Engineer: The binder covers a surface of strands and adjoining loops on UPF0311 protein CL562_07730 from Alphaproteobacteria. The target sequence may be one domain of that protein.

Target: MRRPIGLNHLLEITFFAPNLIQLGETPYGKRVIANIDGGHFEGPNLKGTVQGPGGDWLLIRQDNSVQMDVRVSLLTDDNEIIFLSYQGIRVGEQEVLNRLQSGKKVDPTEYYMRTLCRFETGSIKYAWLNSILAAGTGERYPDYVMYDIYEIA

Starting minibinder, 93 residues: MSKLAKKFYNQAKKAIEKAKNPNLTKEERREAARSFKESLYEFLRESDNISLERKKELMKFKMKVADQIVEHGVNPKNAKKIKEQLKELLDGL

Predicted complex (target, then binder):
């Protein structure tokens, strides 16, 4: 390996997403919009709350896996604003995906949920976020989702 | 309280009692806070029929307690207050 990738834990984050807008089948696939209604984040260098509006413009693909496309604002405890944007996938066995779709709790080790994340901020204190890429692991529950986000070093 | 809520309450009490030691390093306080947070996450994963509003309250309380443990430490007075507030939040669960 010429340049190995490292991962440094950046933050954990919870999104409350109790409401889904079902568009059904479209020319793009089966579209669902999850409204992100709050949440919180915490890490060694930043912490705060998730602010609305935000959402996941997710697409259920032909094999029943999910493509996630999320945009949301974060408010730090020292009152700075950070825009979080990520795309990702959730993949697993059909029976597992069916349980998730029906709103049942599923052990996160039964599926693959990963994201690629970017940050954007006008904050001087947090400007270093503009210069990194991040990756996440996610856990989906019926009315909230949790991620651990890692800086790609 | 349900069996799961009692399990969480007891796990949380242990983390709070550990955090009362005034000789803890900041890293040791972070470990106690992490233990407290993980006990709530386990409770939420294993529990059914908890309203979204109650989940929000529990998670907000978790953030408050974790911050107290890490940044300010815990004395007997606020340990008692934290335990009382937690018991109240778990009422009926």
């Amino acid at each position: 390996m010429r340049r190995p990738i490292g991962l440094n834990h950046l933050l954990e984050i919870t999104f409350f997403a109790p409401n889904l807008i079902q568009l059904g089948e479209t020319p793009y696939g089966k579209r669902v919009i999850a409204n992100i209604d709050g949440g919180h984040f915490e890490g060694p260098n930043l912490k705060g709350t998730v602010q609305g509006p935000g959402g996941d413009w997710l697409l259920i693909r032909q094999d029943n896996s999910v493509q996630m496309d999320v945009r949301v604002s974060l408010l730090t405890d020292d009152n700075e604003i950070i825009f979080l944007s990520y795309q990702g996938i959730r993949v697993g066995e059909q029976e597992v995906l069916n349980r998730l779709q029906s709103g049942k709790k599923v052990d996160p080790t039964e599926y693959y949920m990963r994201t690629l994340c970017r940050f954007e901020t006008g904050s001087i204190k947090y400007a270093w976020l503009n210069s990194i890429l991040a990756a996440g692991t996610g856990e989906r529950y019926p009315d909230y989702v949790m991620y651990d986000i890692y800086e790609i070093a | 309280m349900s069996k799961l809520a009692k399990k969480f309450y007891n796990q949380a009490k242990k983390a709070i009692e550990k955090a009362k030691n005034p000789n803890l390093t900041k890293e040791e306080r972070r470990e106690a806070a992490r233990s407290f947070k993980e006990s709530l996450y386990e409770f939420l994963r294993e529990s059914d029929n908890i309203s979204l509003e109650r989940k929000k309250e529990l998670m907000k309380f978790k953030m408050k307690v974790a911050d107290q443990i890490v940044e300010h430490g815990v004395n007997p007075k606020n340990a008692k207050k934290i335990k009382e507030q937690l018991k109240e939040l778990l009422d009926g669960l």

What does that surface offer?

Analyst: The target has a largely nonpolar patch of T14, F16, P18, Y144 and M146, with H40 alongside. Around it lie the acidic E12, E42, D37 and D143 and the basic K47 and K105. The binder meets them with helix 2, helix 3 and the loop between. All structures and binding effects here are computed estimates, untested by experiment.

Engineer: Each candidate is compared with the working design, the best so far. With L to K at position 44, would the binder hold on more firmly?

Analyst: No, it is predicted to hold far less firmly. L44, on binder helix 2, makes a backbone hydrogen bond to target K105, and the candidate has no reliable placement. Lysine keeps that backbone, so the trouble may be a positive charge near K105 or the loss of leucine's nonpolar bulk.

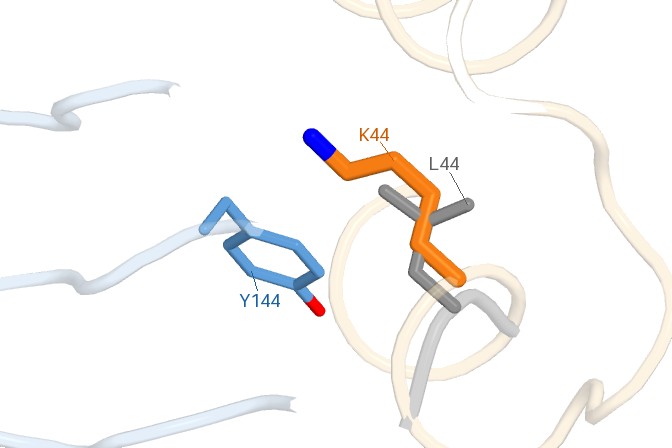
L to K at position 44 is overlaid on the earlier pose near target Y144, with the old side chain gray, the new one orange and target residues blue. The close-ups each come from a single predicted structure, whose polar contacts are dashed; the text counts only contacts that most of the models share.

Engineer: Does K to F at position 37, with K to I at position 62, enhance binding?

Analyst: No, it greatly reduces predicted binding. K37 on binder helix 2 forms salt bridges with target E12 and E42, while K62 on helix 3 only grazes target H40. No dependable complex emerges. Losing the bridges is a plausible cause, though the two substitutions are not separated.

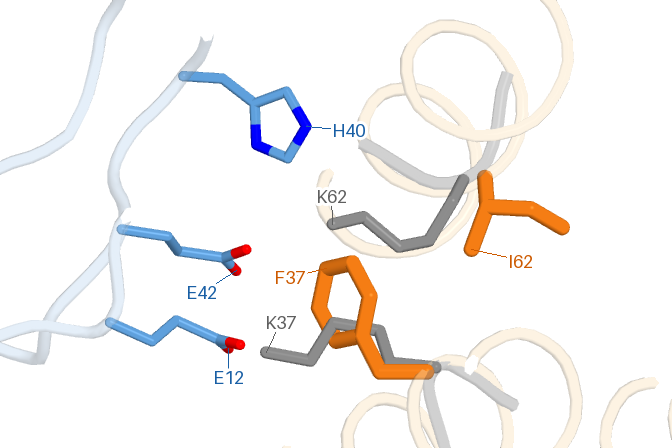
K to F at position 37 and K to I at position 62 are overlaid on the earlier pose near target E12, H40 and E42.

Engineer: Rate K to N at position 55 with M to Y at position 59: helps, hurts, or neutral?

Analyst: It hurts predicted binding badly. On binder helix 3, K55 pairs with target D143 and rests against Y144, while M59 nestles among target T14, F16, H40 and Y144. The candidate's placement is uncertain. The lost charge, a hydroxyl entering the nonpolar patch, or both could be responsible.

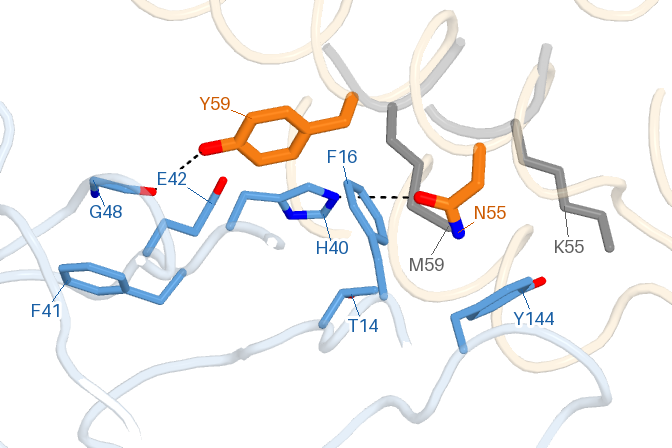
K to N at position 55 and M to Y at position 59 appear with target residues including T14, F16, H40 and Y144.

Engineer: Is Y to K at position 41, with M to Y at position 63, predicted to strengthen or weaken binding?

Analyst: Predicted to weaken it. Y41 on binder helix 2 hydrogen bonds to target E12 and lies against E12 and M146. Lysine still touches M146 and forms a salt bridge with E12. On helix 3, Y63 meets target H40 and E42, as methionine does. Binder R45 also gains a salt bridge to target E139 and a hydrogen bond to Y141, so the contacts do not readily explain the decline.

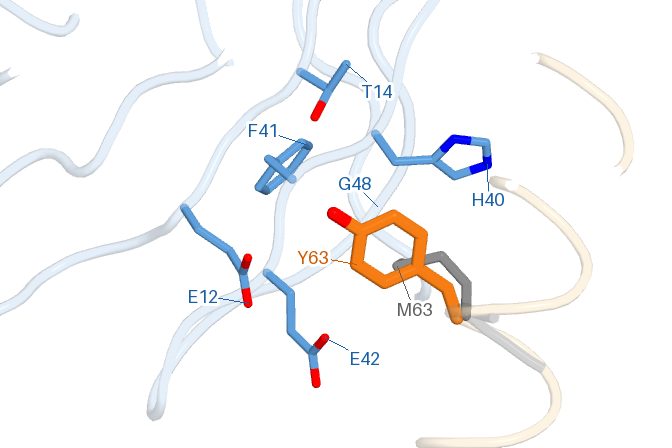
M to Y at position 63 appears with target residues including H40, E42 and G48.

Engineer: Would K to F at position 81 give a firmer hold?

Analyst: No, the predicted hold is about as firm as before. This position on binder helix 4 makes no lasting target contact with either side chain, which probably explains the indifference. The substitution is not kept.

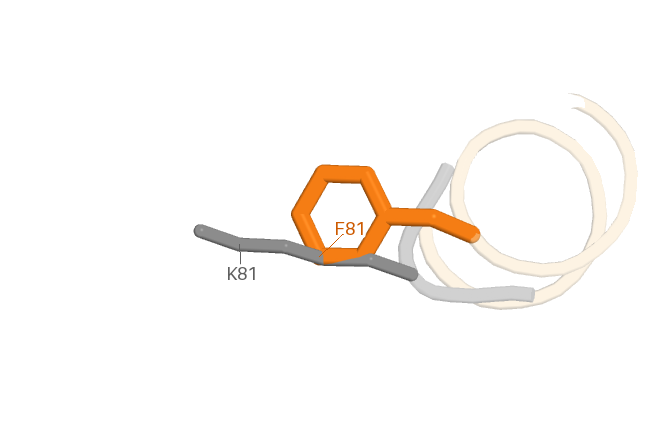
K to F at position 81 appears with no target residue close enough to draw.

Engineer: Does K to Y at position 37, with K to N at position 56, enhance binding?

Analyst: No, predicted binding drops sharply. Binder K37 pairs with target E12 and E42, and K56 on helix 3 pairs with target D37 while leaning on F16. The candidate cannot be placed with confidence, perhaps because two charges that complement the acidic rim disappear together.

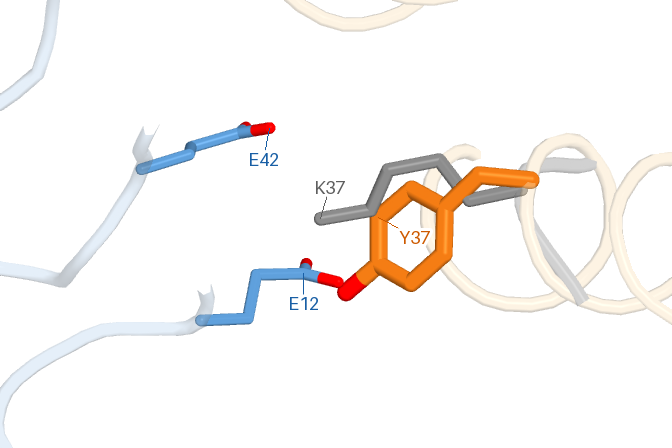
K to Y at position 37 is overlaid on the earlier pose near target E12 and E42.

Engineer: How does M to L at position 59 rate?

Analyst: It hurts greatly in the prediction. Methionine reaches target T14, F16, H40 and Y144, whereas leucine yields no trustworthy pose. Both are nonpolar, so shape may matter: leucine is shorter and branched, and may fit the patch poorly.

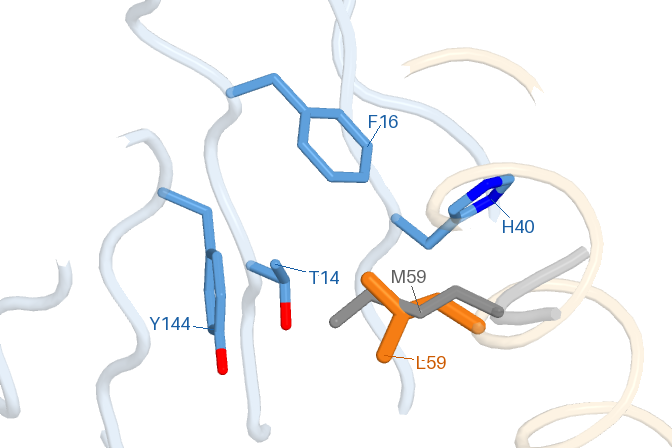
M to L at position 59 appears with target T14, F16, H40 and Y144.

Engineer: Is L to F at position 52 predicted to strengthen or weaken binding?

Analyst: Predicted to weaken it. Either side chain on binder helix 3 sits against target F16, P18 and D143, but with phenylalanine, binder K56 loses its salt bridge to target D37. The larger ring may disturb that neighboring pair.

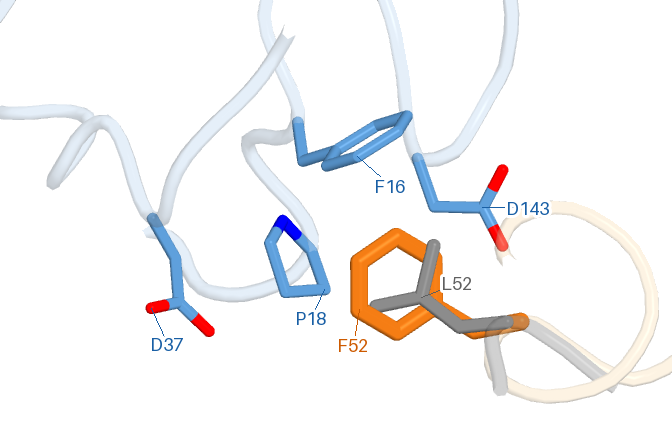
L to F at position 52 appears with target F16, P18, D37 and D143.

Engineer: Would the binder hold more firmly with K to H at position 37?

Analyst: No, far less firmly, as modeled. Lysine's bridges to target E12 and E42 give way to an uncertain pose. Histidine is shorter and mostly uncharged at neutral pH, so this lone substitution suggests that the site needs charge, reach or both.

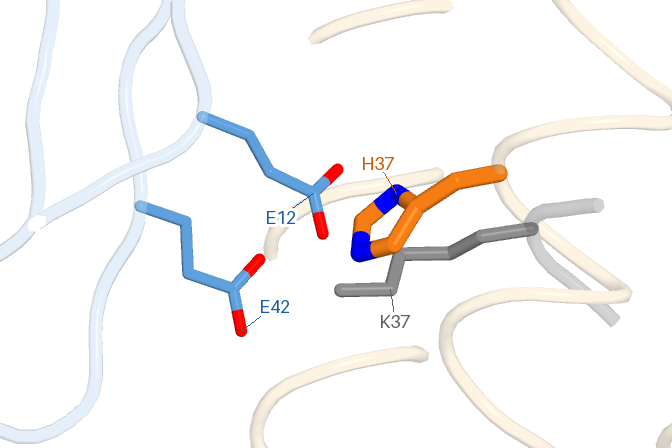
K to H at position 37 appears with target E12 and E42.

Engineer: Does R to V at position 45, with M to N at position 59, enhance binding?

Analyst: No, it is expected to reduce binding severely. R45 on binder helix 2 lies against target Y141, and binder M59 covers the nonpolar patch. No convincing arrangement replaces those contacts. Short, polar asparagine seems ill suited to the patch, but valine may contribute too.

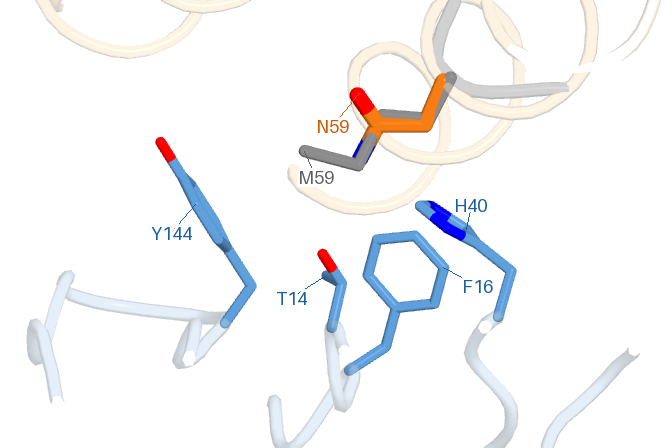
M to N at position 59 is overlaid on the earlier pose near target T14, F16, H40 and Y144.

Engineer: Rate K to A at position 37: helps, hurts, or neutral?

Analyst: It hurts predicted binding heavily, leaving no reliable pose. Alanine cannot bridge target E12 and E42. Since a small side chain fares as poorly as the rings, the missing lysine is a likelier explanation than crowding. The working design is still the starting sequence.

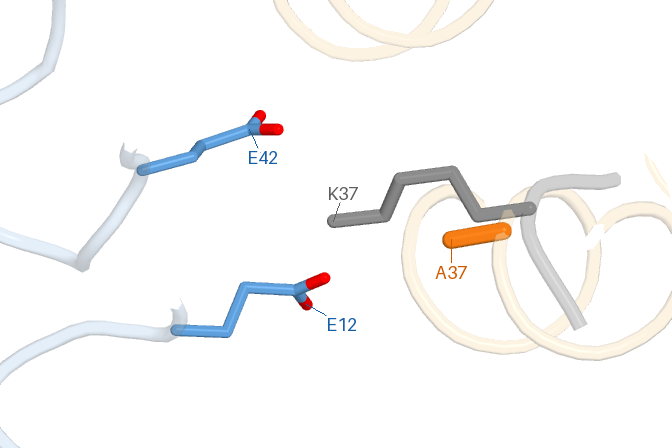
K to A at position 37 appears with target E12 and E42.

Engineer: Is M to F at position 59 predicted to strengthen or weaken binding?

Analyst: Predicted to strengthen it. Phenylalanine keeps the contacts with target T14, F16 and Y144 and trades H40 for M146. A broad ring without a hydroxyl may fill this patch in a way leucine cannot. F59 enters the working design.

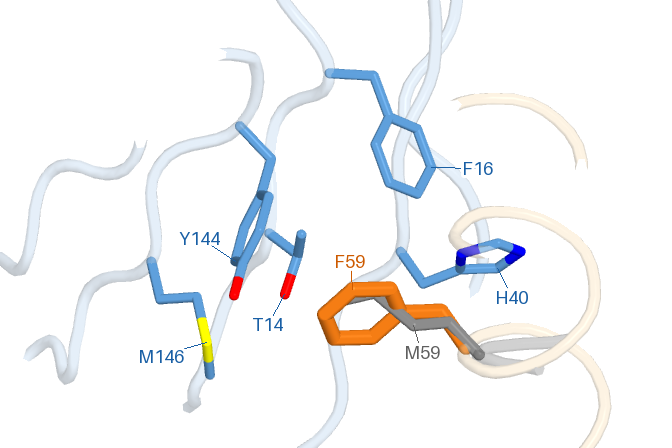
M to F at position 59 appears with target T14, F16, H40, Y144 and M146.

Engineer: Would E to D at position 71 make the hold firmer?

Analyst: No, the computed hold stays about the same. E71 on binder helix 3 only brushes target K47, and aspartate forms a salt bridge with it. A peripheral charge pair may add little when water competes for both partners. E71 stays.

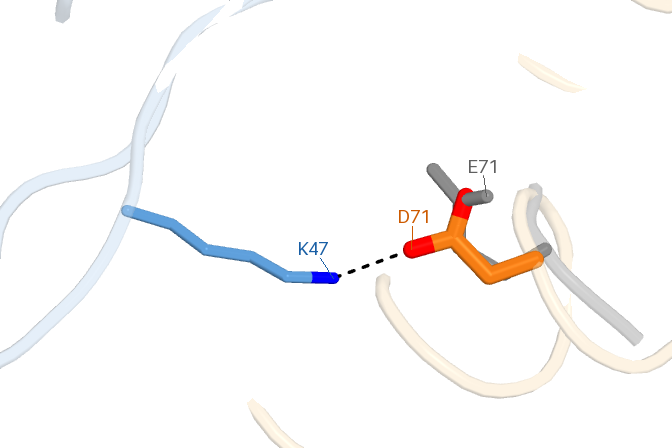
E to D at position 71 appears with target K47.

Engineer: Does L to F at position 52, with F to A at position 59, enhance binding?

Analyst: No, predicted binding falls steeply. Binder L52 and F59 both cover target F16 and its neighbors, and the candidate finds no settled position. Alanine probably leaves a gap, although phenylalanine at 52 is already unfavorable alone in the starting design and may share the blame.

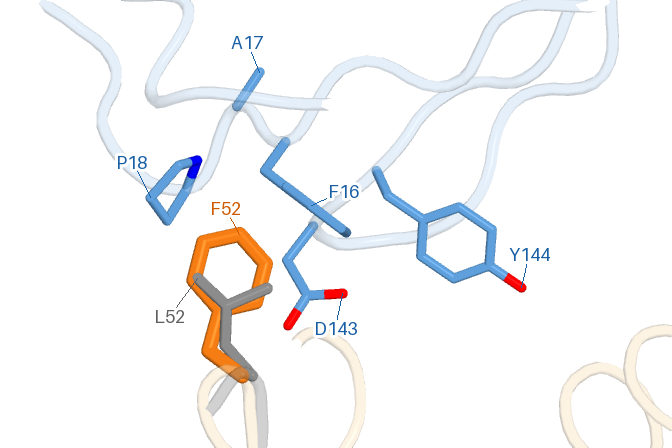
L to F at position 52 is overlaid on the earlier pose near target F16, A17, P18, D143 and Y144.

Engineer: How would you rate E to P at position 71?

Analyst: Neutral, by prediction. The faint contact with target K47 disappears, and binder E38 comes close to the similarly charged target E12. Proline can also disrupt a helix, yet this position appears tolerant. The working design is unchanged.

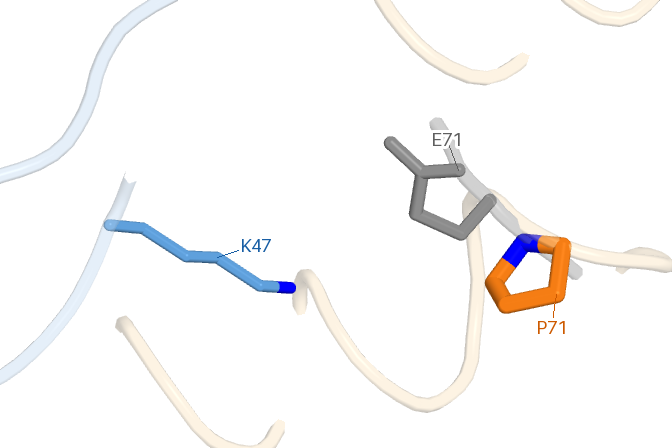
E to P at position 71 appears with target K47.

Engineer: Is K to A at position 60, with M to Y at position 63, predicted to strengthen or weaken binding?

Analyst: Predicted to strengthen it. On binder helix 3, K60 has no stable target contact, and alanine just grazes target H40. Y63 keeps methionine's contacts with target H40 and E42, reaches G48 and hydrogen bonds to its backbone. Binder R45 gains a backbone hydrogen bond to target K105, and binder E71 a salt bridge to target K47. Tyrosine's hydroxyl may help, but neither substitution is isolated. Both carry forward.

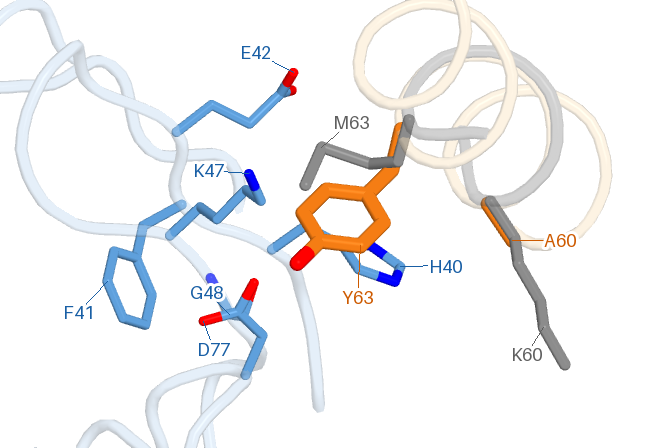
K to A at position 60 and M to Y at position 63 appear with target residues including H40, E42, K47 and G48.

Engineer: With Y to G at position 63, would the binder hold more firmly?

Analyst: No, it is predicted to hold less firmly. Glycine gives up target H40 and G48 and scarcely reaches E42, and binder E71 loses its bridge to target K47. This suggests that a side chain here is useful, though glycine may also loosen the helix. It does not show that tyrosine alone beats methionine. Y63 stays.

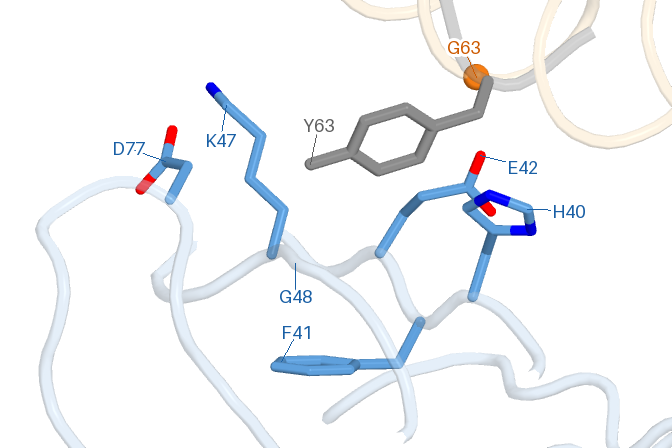
Y to G at position 63 appears with target residues including H40, E42, K47 and G48.

Engineer: Which design is best overall?

Analyst: The one combining M to F at position 59, K to A at position 60 and M to Y at position 63. It is predicted to bind far better than the start, with a confidently modeled interface.

Final sequence: MSKLAKKFYNQAKKAIEKAKNPNLTKEERREAARSFKESLYEFLRESDNISLERKKELFAFKYKVADQIVEHGVNPKNAKKIKEQLKELLDGL

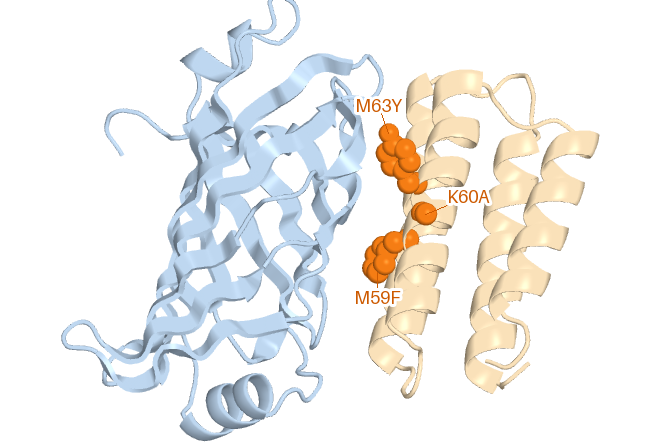
The final complex shows the target in pale blue and the binder in pale orange, with side chains that differ from the start as orange spheres.

Engineer: What does this target want from a binder?

Analyst: The predictions favor a closely fitted nonpolar center ringed by complementary charges. At the center, they favor phenylalanine at binder position 59 against target T14, F16, Y144 and M146, and leucine at 52 against target F16 and P18. Tyrosine at 63, accompanied by alanine at 60, extends the interface to target G48.

Around that center, the clearest preference is lysine at binder position 37, facing target E12 and E42. Binder K55 and K56, paired with target D143 and D37, also look worth keeping, as do binder Y41 and R45, though all four change only in paired substitutions.

The predictions disfavor removing the charge at binder position 37, or placing lysine at 44, phenylalanine at 52, leucine at 59 or glycine at 63. Small or polar side chains at 59 look unpromising too, on evidence from pairs. Positions 71 and 81 tolerate the substitutions tried but offer no predicted gain.